Client: Which surface does this nanobody cover on its target, the bacterial lysozyme inhibitor LprI-like N-terminal domain-containing protein?

The target is: MMLPRVLASVVLWAGICGAATAFDRKDEGIDCAHPTTTMESDLCASDVAAAADAELNTVYAQARQQLRTPDHGGSCSYCGEAEQQLVLAQRAWMQLRDHDCNAVYALNSDGTARNGAQMRCLTTLARDRTRQLREFYELL

The starting nanobody is: QVQLVESGGGLVQAGGSLRLSCAASGFTFFLYAMAWYRQAPGKEREWVAAISHSGSTTKYADSVKGRFTISRDNAKNTVYLQMNSLKPEDTAVYYCYVWLFGDYWGQGTQVTVSA

Here is the predicted structure of the unmutated complex.
């Protein structure tokens, strides 16, 4: 696996993903403290969901890096296996999150609240997963 | 399962235009930034353009600024790359890309620009 080339590409991508949470809606005429339409409210809620996902990505990367360190906890015979399982767990979690929040979307399809409900679901689950990873891997 | 399917490539003369599409499925599309990469024969895959989850912010490699425009339609789960003023140097396989706790790539679409 050629990690150096992927890392260079990820730096540009991470700049978009990480910086995406800092997008200023006021240049588009939208004040997210006081959105005036459902479309504005949904756009602002999508920013919050994207920011929660970006924080989760950061914490996930920290957990993986900690498991790759040769002197993790002084001695760690199974950190390689733990990292492999963490990768699989995070992919499974993403599928669980998507299905749960799609169900929330469907439950609310009788009105204008469905997009907001889905986005709050996505935000909540990402924040919950972030707390889990910080606890499981004792991250700062 | 995550799928990215590119289309719209082809043969075009220098100075011409093409529009690429990337249909995405198997993940919550509107949550993620998307990107285009390209790979010329015998060269490393290089970043071309990126677009934020909402479409409000775009970024471009210096080599394509002013000629290429990335856009997205979150209702159709689709990302676009409008390529204008094409040059022979733009000849490459173009790939759609997303980061979902790991790299996901499309299969690519060939763009060939003749002199």
């Amino acid at each position: 696996m050629m990690l150096p080339r992927v890392l260079a590409s990820v730096v540009l991508w991470a700049g978009i993903c990480g910086a995406a949470t800092a997008f200023d809606r006021k240049d588009e005429g939208i004040d997210c403290a006081h959105p005036t339409t459902t479309m504005e409210s949904d756009l602002c809620a999508s920013d919050v969901a994207a920011a929660a996902d970006a924080e989760l990505n950061t914490v996930y990367a920290q957990a993986r890096q900690q498991l790759r360190t040769p002197d993790h906890g002084g001695s760690c015979s199974y950190c390689g296996e733990a990292e492999q399982q963490l990768v699989l767990a995070q992919r499974a979690w993403m599928q669980l999150r998507d299905h749960d929040c799609n169900a929330v979307y469907a439950l609310n399809s009788d009105g204008t609240a469905r997009n907001g409900a889905q986005m709050r679901c996505l935000t909540t689950l990402a924040r919950d997963r972030t707390r889990q990873l910080r606890e499981f891997y004792e991250l700062l | 399962q995550v799928q990215l399917v590119e289309s719209g490539g082809g043969l075009v003369q220098a100075g011409g235009s093409l529009r690429l599409s990337c249909a995405a499925s198997g993940f919550t599309f509107f949550l993620y930034a998307m990107a285009w990469y390209r790979q010329a024969p015998g060269k490393e895959r290089e970043w071309v353009a990126a677009i934020s989850h909402s479409g409000s912010t775009t970024k471009y490699a210096d080599s394509v600024k002013g000629r290429f425009t990335i856009s997205r339609d979150n209702a159709k789960n689709t990302v676009y790359l409008q390529m204008n003023s094409l040059k022979p140097e733009d000849t490459a396989v173009y790939y759609c890309y997303v980061w979902l706790f790991g790299d996901y790539w499309g299969q690519g679409t060939q763009v060939t620009v003749s002199a």

Consultant: A largely helical face, where the target's polar Asp47, Asp53, Asn57 and Asp98 lie among hydrophobic residues such as Trp13, Tyr60, Met94 and Leu122. Numbering is sequential along each chain, with no antibody scheme. All structures and outcomes here are computed predictions, plausible but untested by experiment.

Client: In the binder's CDR3, Phe101 rests against the target's Leu56, Asn57, Tyr60, Gln90, Trp93 and Met94. Is F101Y positive, negative or null for affinity?

Consultant: Positive, by prediction. Tyr101 keeps much of that packing, adds a hydrogen bond to the target's Asp53 and makes a backbone hydrogen bond to its Arg91. The hydroxyl probably supplies a polar anchor without sacrificing the ring. This mutant becomes the working design.

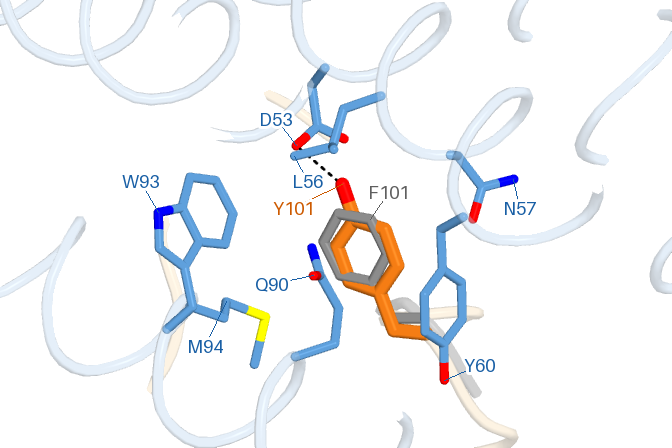
F101Y, with the old side chain gray, the new one orange, and target residues including Asp53, Tyr60 and Gln90 blue. Only one of the repeated predictions is pictured each time, with dashes for its possible hydrogen bonds; some don't hold up in repeat predictions, and the text doesn't count them.

Client: In CDR1, Phe27 grazes the target's Asp98, and Phe30 lies against its Met119 and Leu122. Is binding preserved, improved or reduced by F27Y with F30D?

Consultant: Greatly reduced in the prediction, and no reliable bound arrangement emerges. Putting a charge against hydrophobic side chains is a plausible cause, though the two mutations cannot be separated.

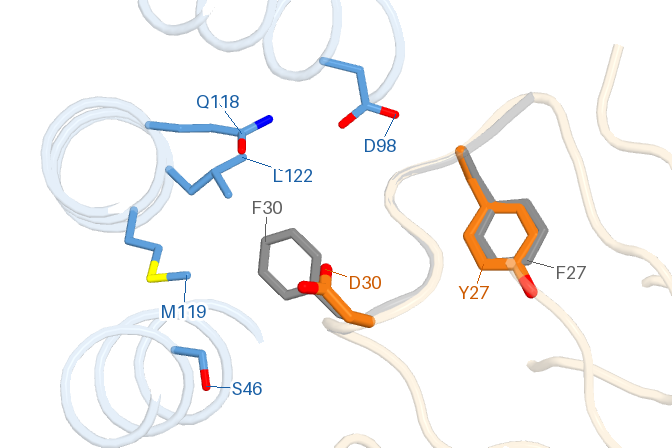
F27Y and F30D overlaid on the earlier pose, near target Asp98, Met119 and Leu122.

Client: Trp99 in CDR3 contacts the target's Ser9 and Trp13 and hydrogen-bonds to its Asn57. Does W99K push affinity up or down?

Consultant: Sharply down, as modelled. The complex is too uncertain to read contacts from, but a long, positively charged side chain may be unwelcome here.

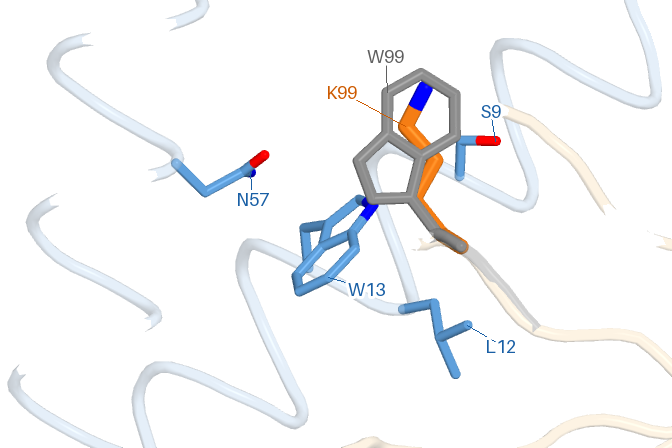
W99K overlaid on the earlier pose, with target Ser9, Trp13 and Asn57.

Client: Thr28 in CDR1 hydrogen-bonds to the target's Asp98 through both backbone and side chain, while the binder's Phe30 meets target Met119 and Leu122. Is T28S with F30L a gain or a loss?

Consultant: A predicted loss. Ser28 keeps the side-chain bond but not the backbone one, and Leu30 touches target Ser46 and Met119 but not Leu122. Either change could loosen the loop's hold. The working design still carries only F101Y.

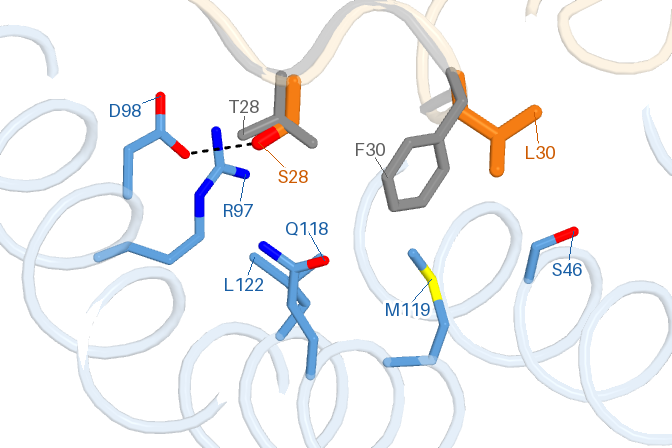
T28S and F30L beside target Ser46, Asp98, Met119 and Leu122.

Client: Ile51 in CDR2 only brushes the target's Ile16. With I51T, would the binder hold on more firmly?

Consultant: No, it is expected to hold about as firmly as before. Thr51 makes the same marginal contact, suggesting that this side chain contributes little to the interface. The mutation is not kept.

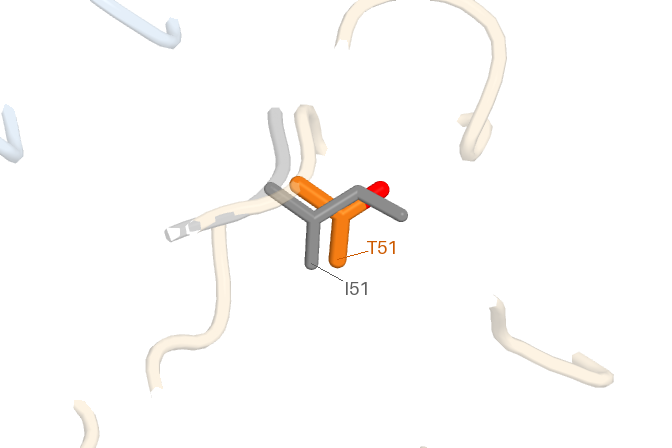
I51T, with no target residue near enough to draw.

Client: Also in CDR2, Ser56 just reaches the target's Glu28, and Lys59 leans on its Ile16. Is complex formation favoured or disfavoured by S56T with K59V?

Consultant: Strongly disfavoured, in a prediction that gives no dependable placement of the binder. Valine may be too short to replace the packing of lysine's long hydrocarbon stem, but S56T could share the blame.

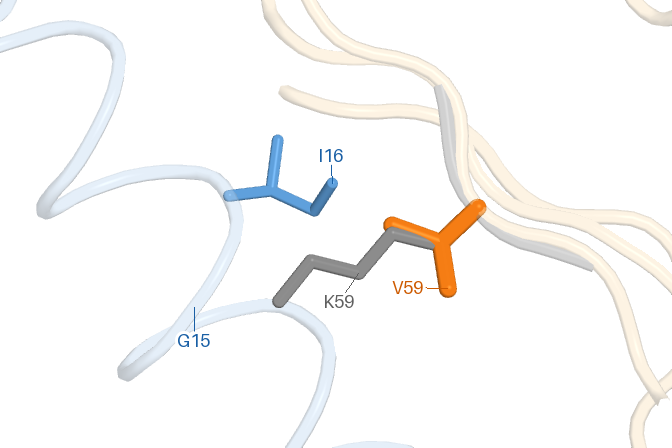
K59V overlaid on the earlier pose, beside target Gly15 and Ile16.

Client: Ala33 in CDR1 touches the target's Leu12 and Ile16. The binder's Tyr101 bonds to target Asp53 and Arg91 and nestles against Leu56, Asn57, Tyr60 and Gln90. How do you rate A33E with Y101F: positive, negative or null?

Consultant: Null for predicted affinity. Glu33 lies against the target's Trp13 and hydrogen-bonds to its backbone, and the binder's His53 gains contact with target Phe23. Phe101 keeps the ring packing but loses the hydrogen bonds. Gains and losses may cancel, and neither mutation is carried forward.

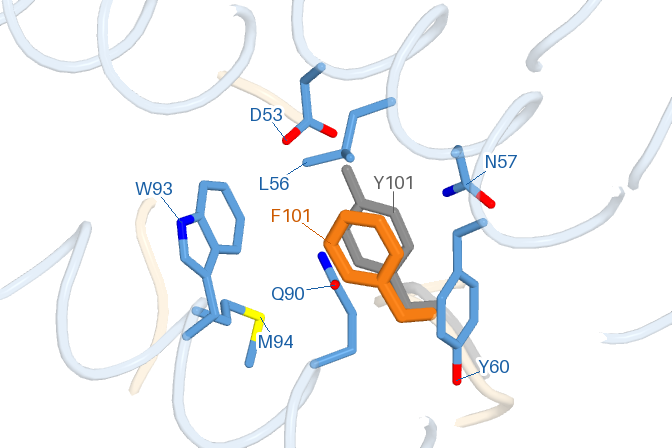
Y101F among target Asp53, Leu56, Tyr60 and Trp93.

Client: The binder's Phe27 has only that glancing contact with target Asp98. Does F27H preserve, improve or reduce binding?

Consultant: It reduces predicted binding. His27 sits just as lightly on Asp98, and the binder's Tyr101 even gains a bond to the backbone of target Asp53, so the contacts don't explain it. Perhaps phenylalanine supports the shape of CDR1.

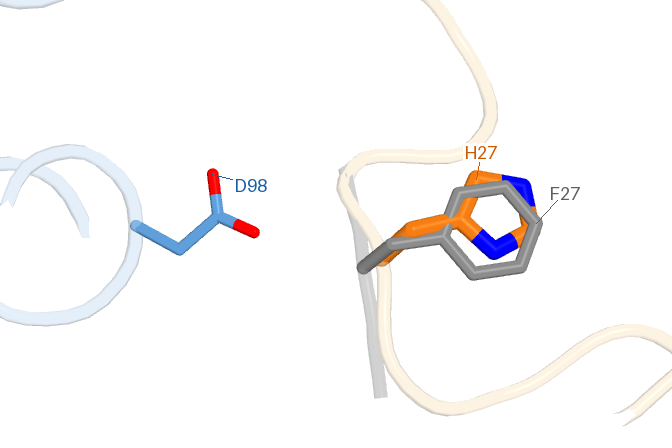
F27H next to target Asp98.

Client: Asp103 in CDR3 sits against the target's Arg5. Does D103F move affinity up or down?

Consultant: Far down, by prediction, with no trustworthy pose. An acidic side chain complements arginine, and phenylalanine presumably forfeits that attraction.

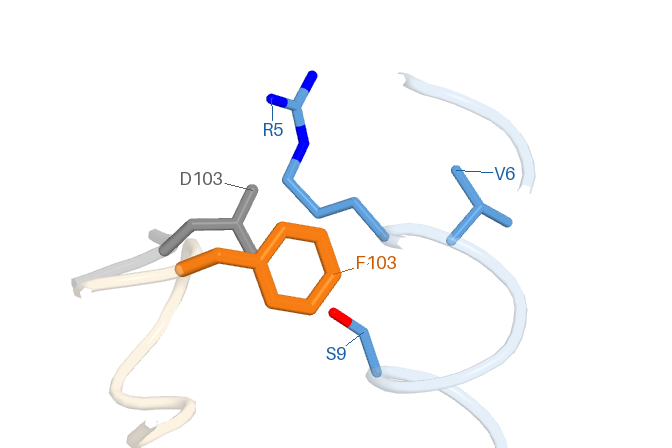
D103F overlaid on the earlier pose, with target Arg5, Val6 and Ser9.

Client: The binder's Tyr101 fills the site lined by target Leu56, Asn57, Tyr60 and Gln90, bonding to Asp53 and Arg91. Is Y101E a gain or a loss?

Consultant: A heavy predicted loss, and the binder's position becomes uncertain. Glutamate removes the ring that tyrosine and phenylalanine share and would bring a negative charge near the target's Asp53. Both probably hurt.

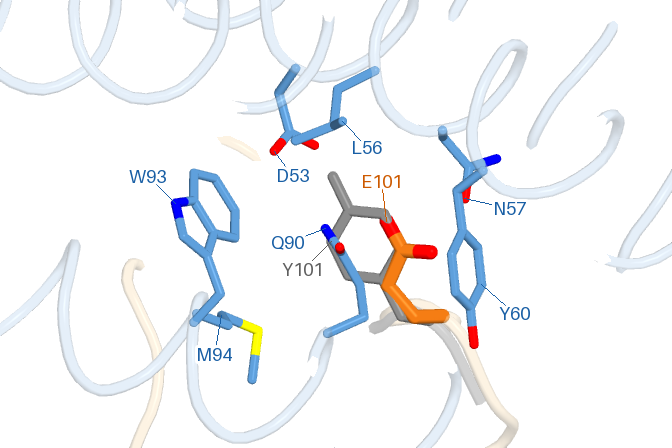
Y101E overlaid on the earlier pose, among target Asp53, Leu56, Tyr60 and Gln90.

Client: The binder's Thr28 still has its hydrogen bonds to target Asp98. Would T28F give a firmer hold?

Consultant: Yes, firmer as modelled. The bonds go, Phe28 settles against the target's Asp98, Gln118 and Leu122, and the pose shifts. The binder's Trp47 now meets target Leu12, its Tyr97 meets target Trp13, and its Tyr101 bonds to the backbone of target Asp53. Broader packing and the new seating seem to outweigh the lost bonds. T28F joins F101Y in the working design.

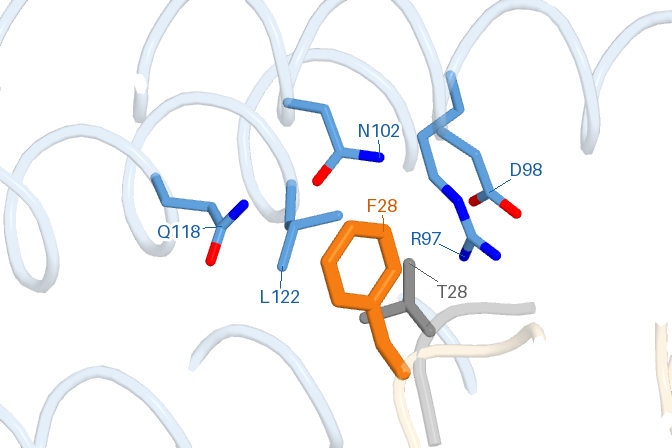
T28F with target Arg97, Asp98, Gln118 and Leu122.

Client: His53 in CDR2 hydrogen-bonds to the target's Asp47 and touches its Ala50. Does H53F favour or disfavour the complex?

Consultant: It is predicted to disfavour it. Phe53 touches both residues but cannot form the hydrogen bond, which is the likely cost. Elsewhere, the binder's own Ala50 gains target Trp13, but it and Ala33 lose target Ile16, and Tyr101 loses its bond to the target's backbone.

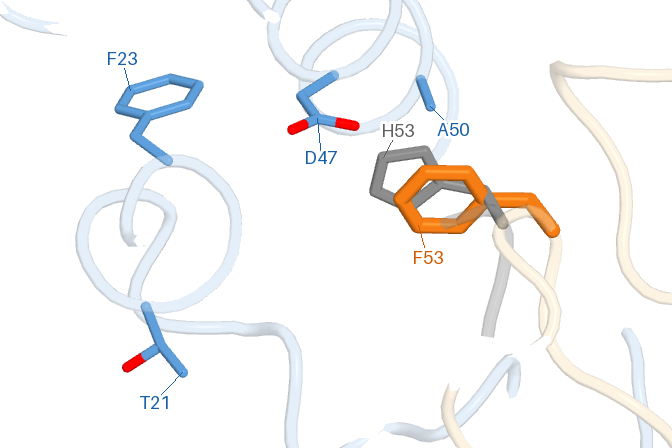
H53F near target Phe23, Asp47 and Ala50.

Client: Leu100 in CDR3 rests on the target's Met94. Is binding preserved, improved or reduced after L100F?

Consultant: Severely reduced, the prediction says, with no convincing docked structure. Both side chains are hydrophobic, so the trouble may be shape: a rigid ring might not fit where leucine does.

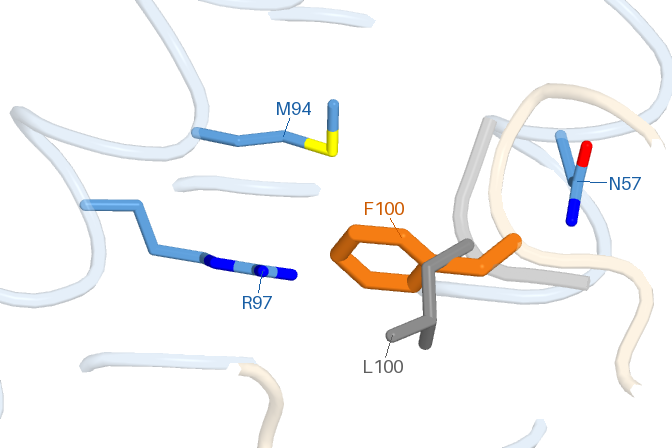
L100F beside target Asn57, Met94 and Arg97.

Client: In CDR2, Ser54 skims the target's Arg25 and Asp47, while Ser56 now has no consistent partner. Does S54Y with S56P send affinity up or down?

Consultant: Steeply down, as computed. Tyr54 reaches target Leu43 and Ser46, and Pro56 grazes Glu28. The binder's Tyr101 gains target Trp93 but loses its bond to the Asp53 backbone, and its Tyr97 leaves target Trp13. Tyrosine's bulk or proline's rigidity may unseat the binder. The working design stays as it is.

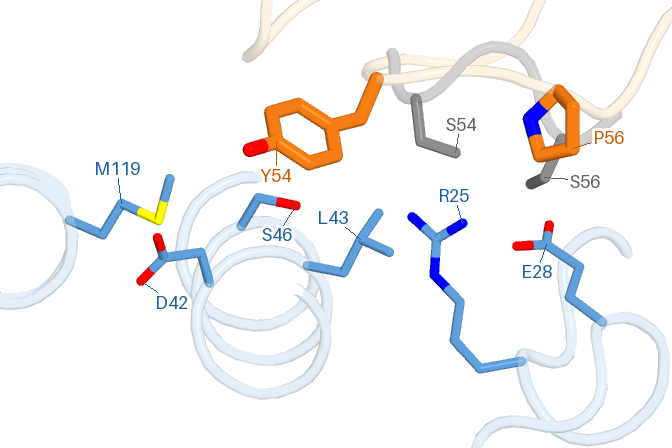
S54Y and S56P, with the old binder overlaid on the new pose, near target Arg25, Glu28, Leu43 and Ser46.

Client: Ser52 in CDR2 lightly touches the target's Ile16, and Trp99 in CDR3 hydrogen-bonds to its Asn57. Is S52N with W99D a gain or a loss?

Consultant: A predicted gain, and both mutations are kept. Asn52 fits against target Trp13 and Cys17, while Asp99 retains the bond to Asn57. The binder's Ala50 picks up target Trp13 and its Tyr101 picks up Trp93, though its Ala33 loses Ile16. Position 99 apparently needs no ring, and the contrast with lysine suggests that charge or length matters. Neither mutation can be credited alone.

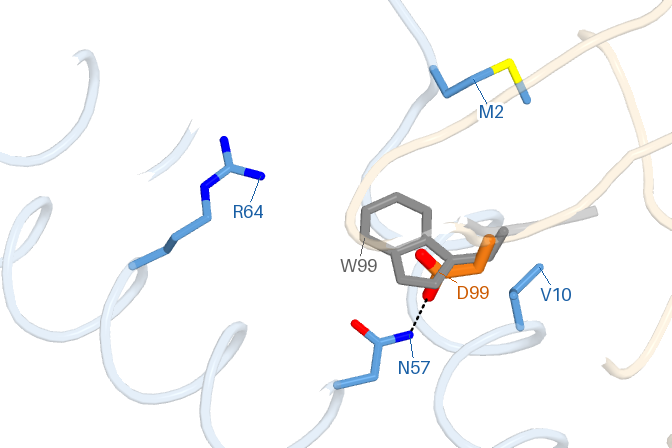
W99D with target Met2, Val10, Asn57 and Arg64.

Client: Which design comes out best overall?

Consultant: The one carrying T28F, S52N, W99D and F101Y. It is predicted to bind far better than the start, with a confidently modelled interface.

Its sequence is: QVQLVESGGGLVQAGGSLRLSCAASGFFFFLYAMAWYRQAPGKEREWVAAINHSGSTTKYADSVKGRFTISRDNAKNTVYLQMNSLKPEDTAVYYCYVDLYGDYWGQGTQVTVSA

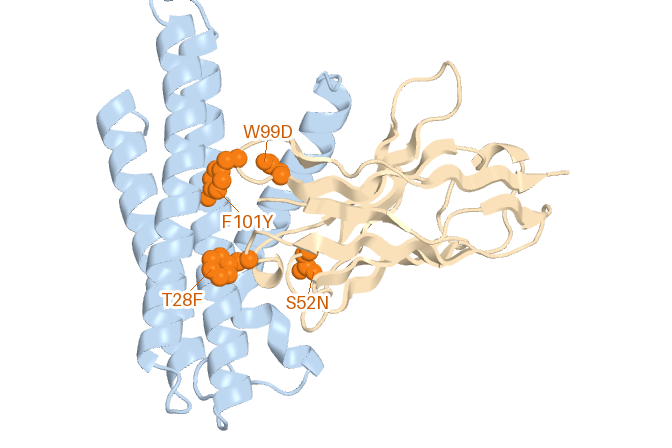
The whole final complex, with the target pale blue, the binder pale orange and the side chains that differ from the start as orange spheres.

Client: What does this target want from a binder?

Consultant: The predictions favour aromatic anchors supported by hydrogen bonds. In CDR3, tyrosine at 101 packs among the target's Leu56, Tyr60, Trp93 and Met94 and bonds to its Asp53. In CDR1, phenylalanines at 28 and 30, with Leu31, cover the patch around target Met119 and Leu122, while Tyr32 bonds to target Asp53 and Arg97.

Around these, they favour histidine at binder position 53 for target Asp47, leucine at 100 for Met94, and aspartate at 103. They also favour the binder's Asn52 and Asp99 as a pair, meeting target Trp13 and Asn57 respectively.

They argue against lysine at 99, glutamate at 101, histidine at 27, and phenylalanine at 53, 100 or 103. Replacing the binder's Phe30, Ser54, Ser56 or Lys59 also looks risky, though that evidence comes only from paired mutations.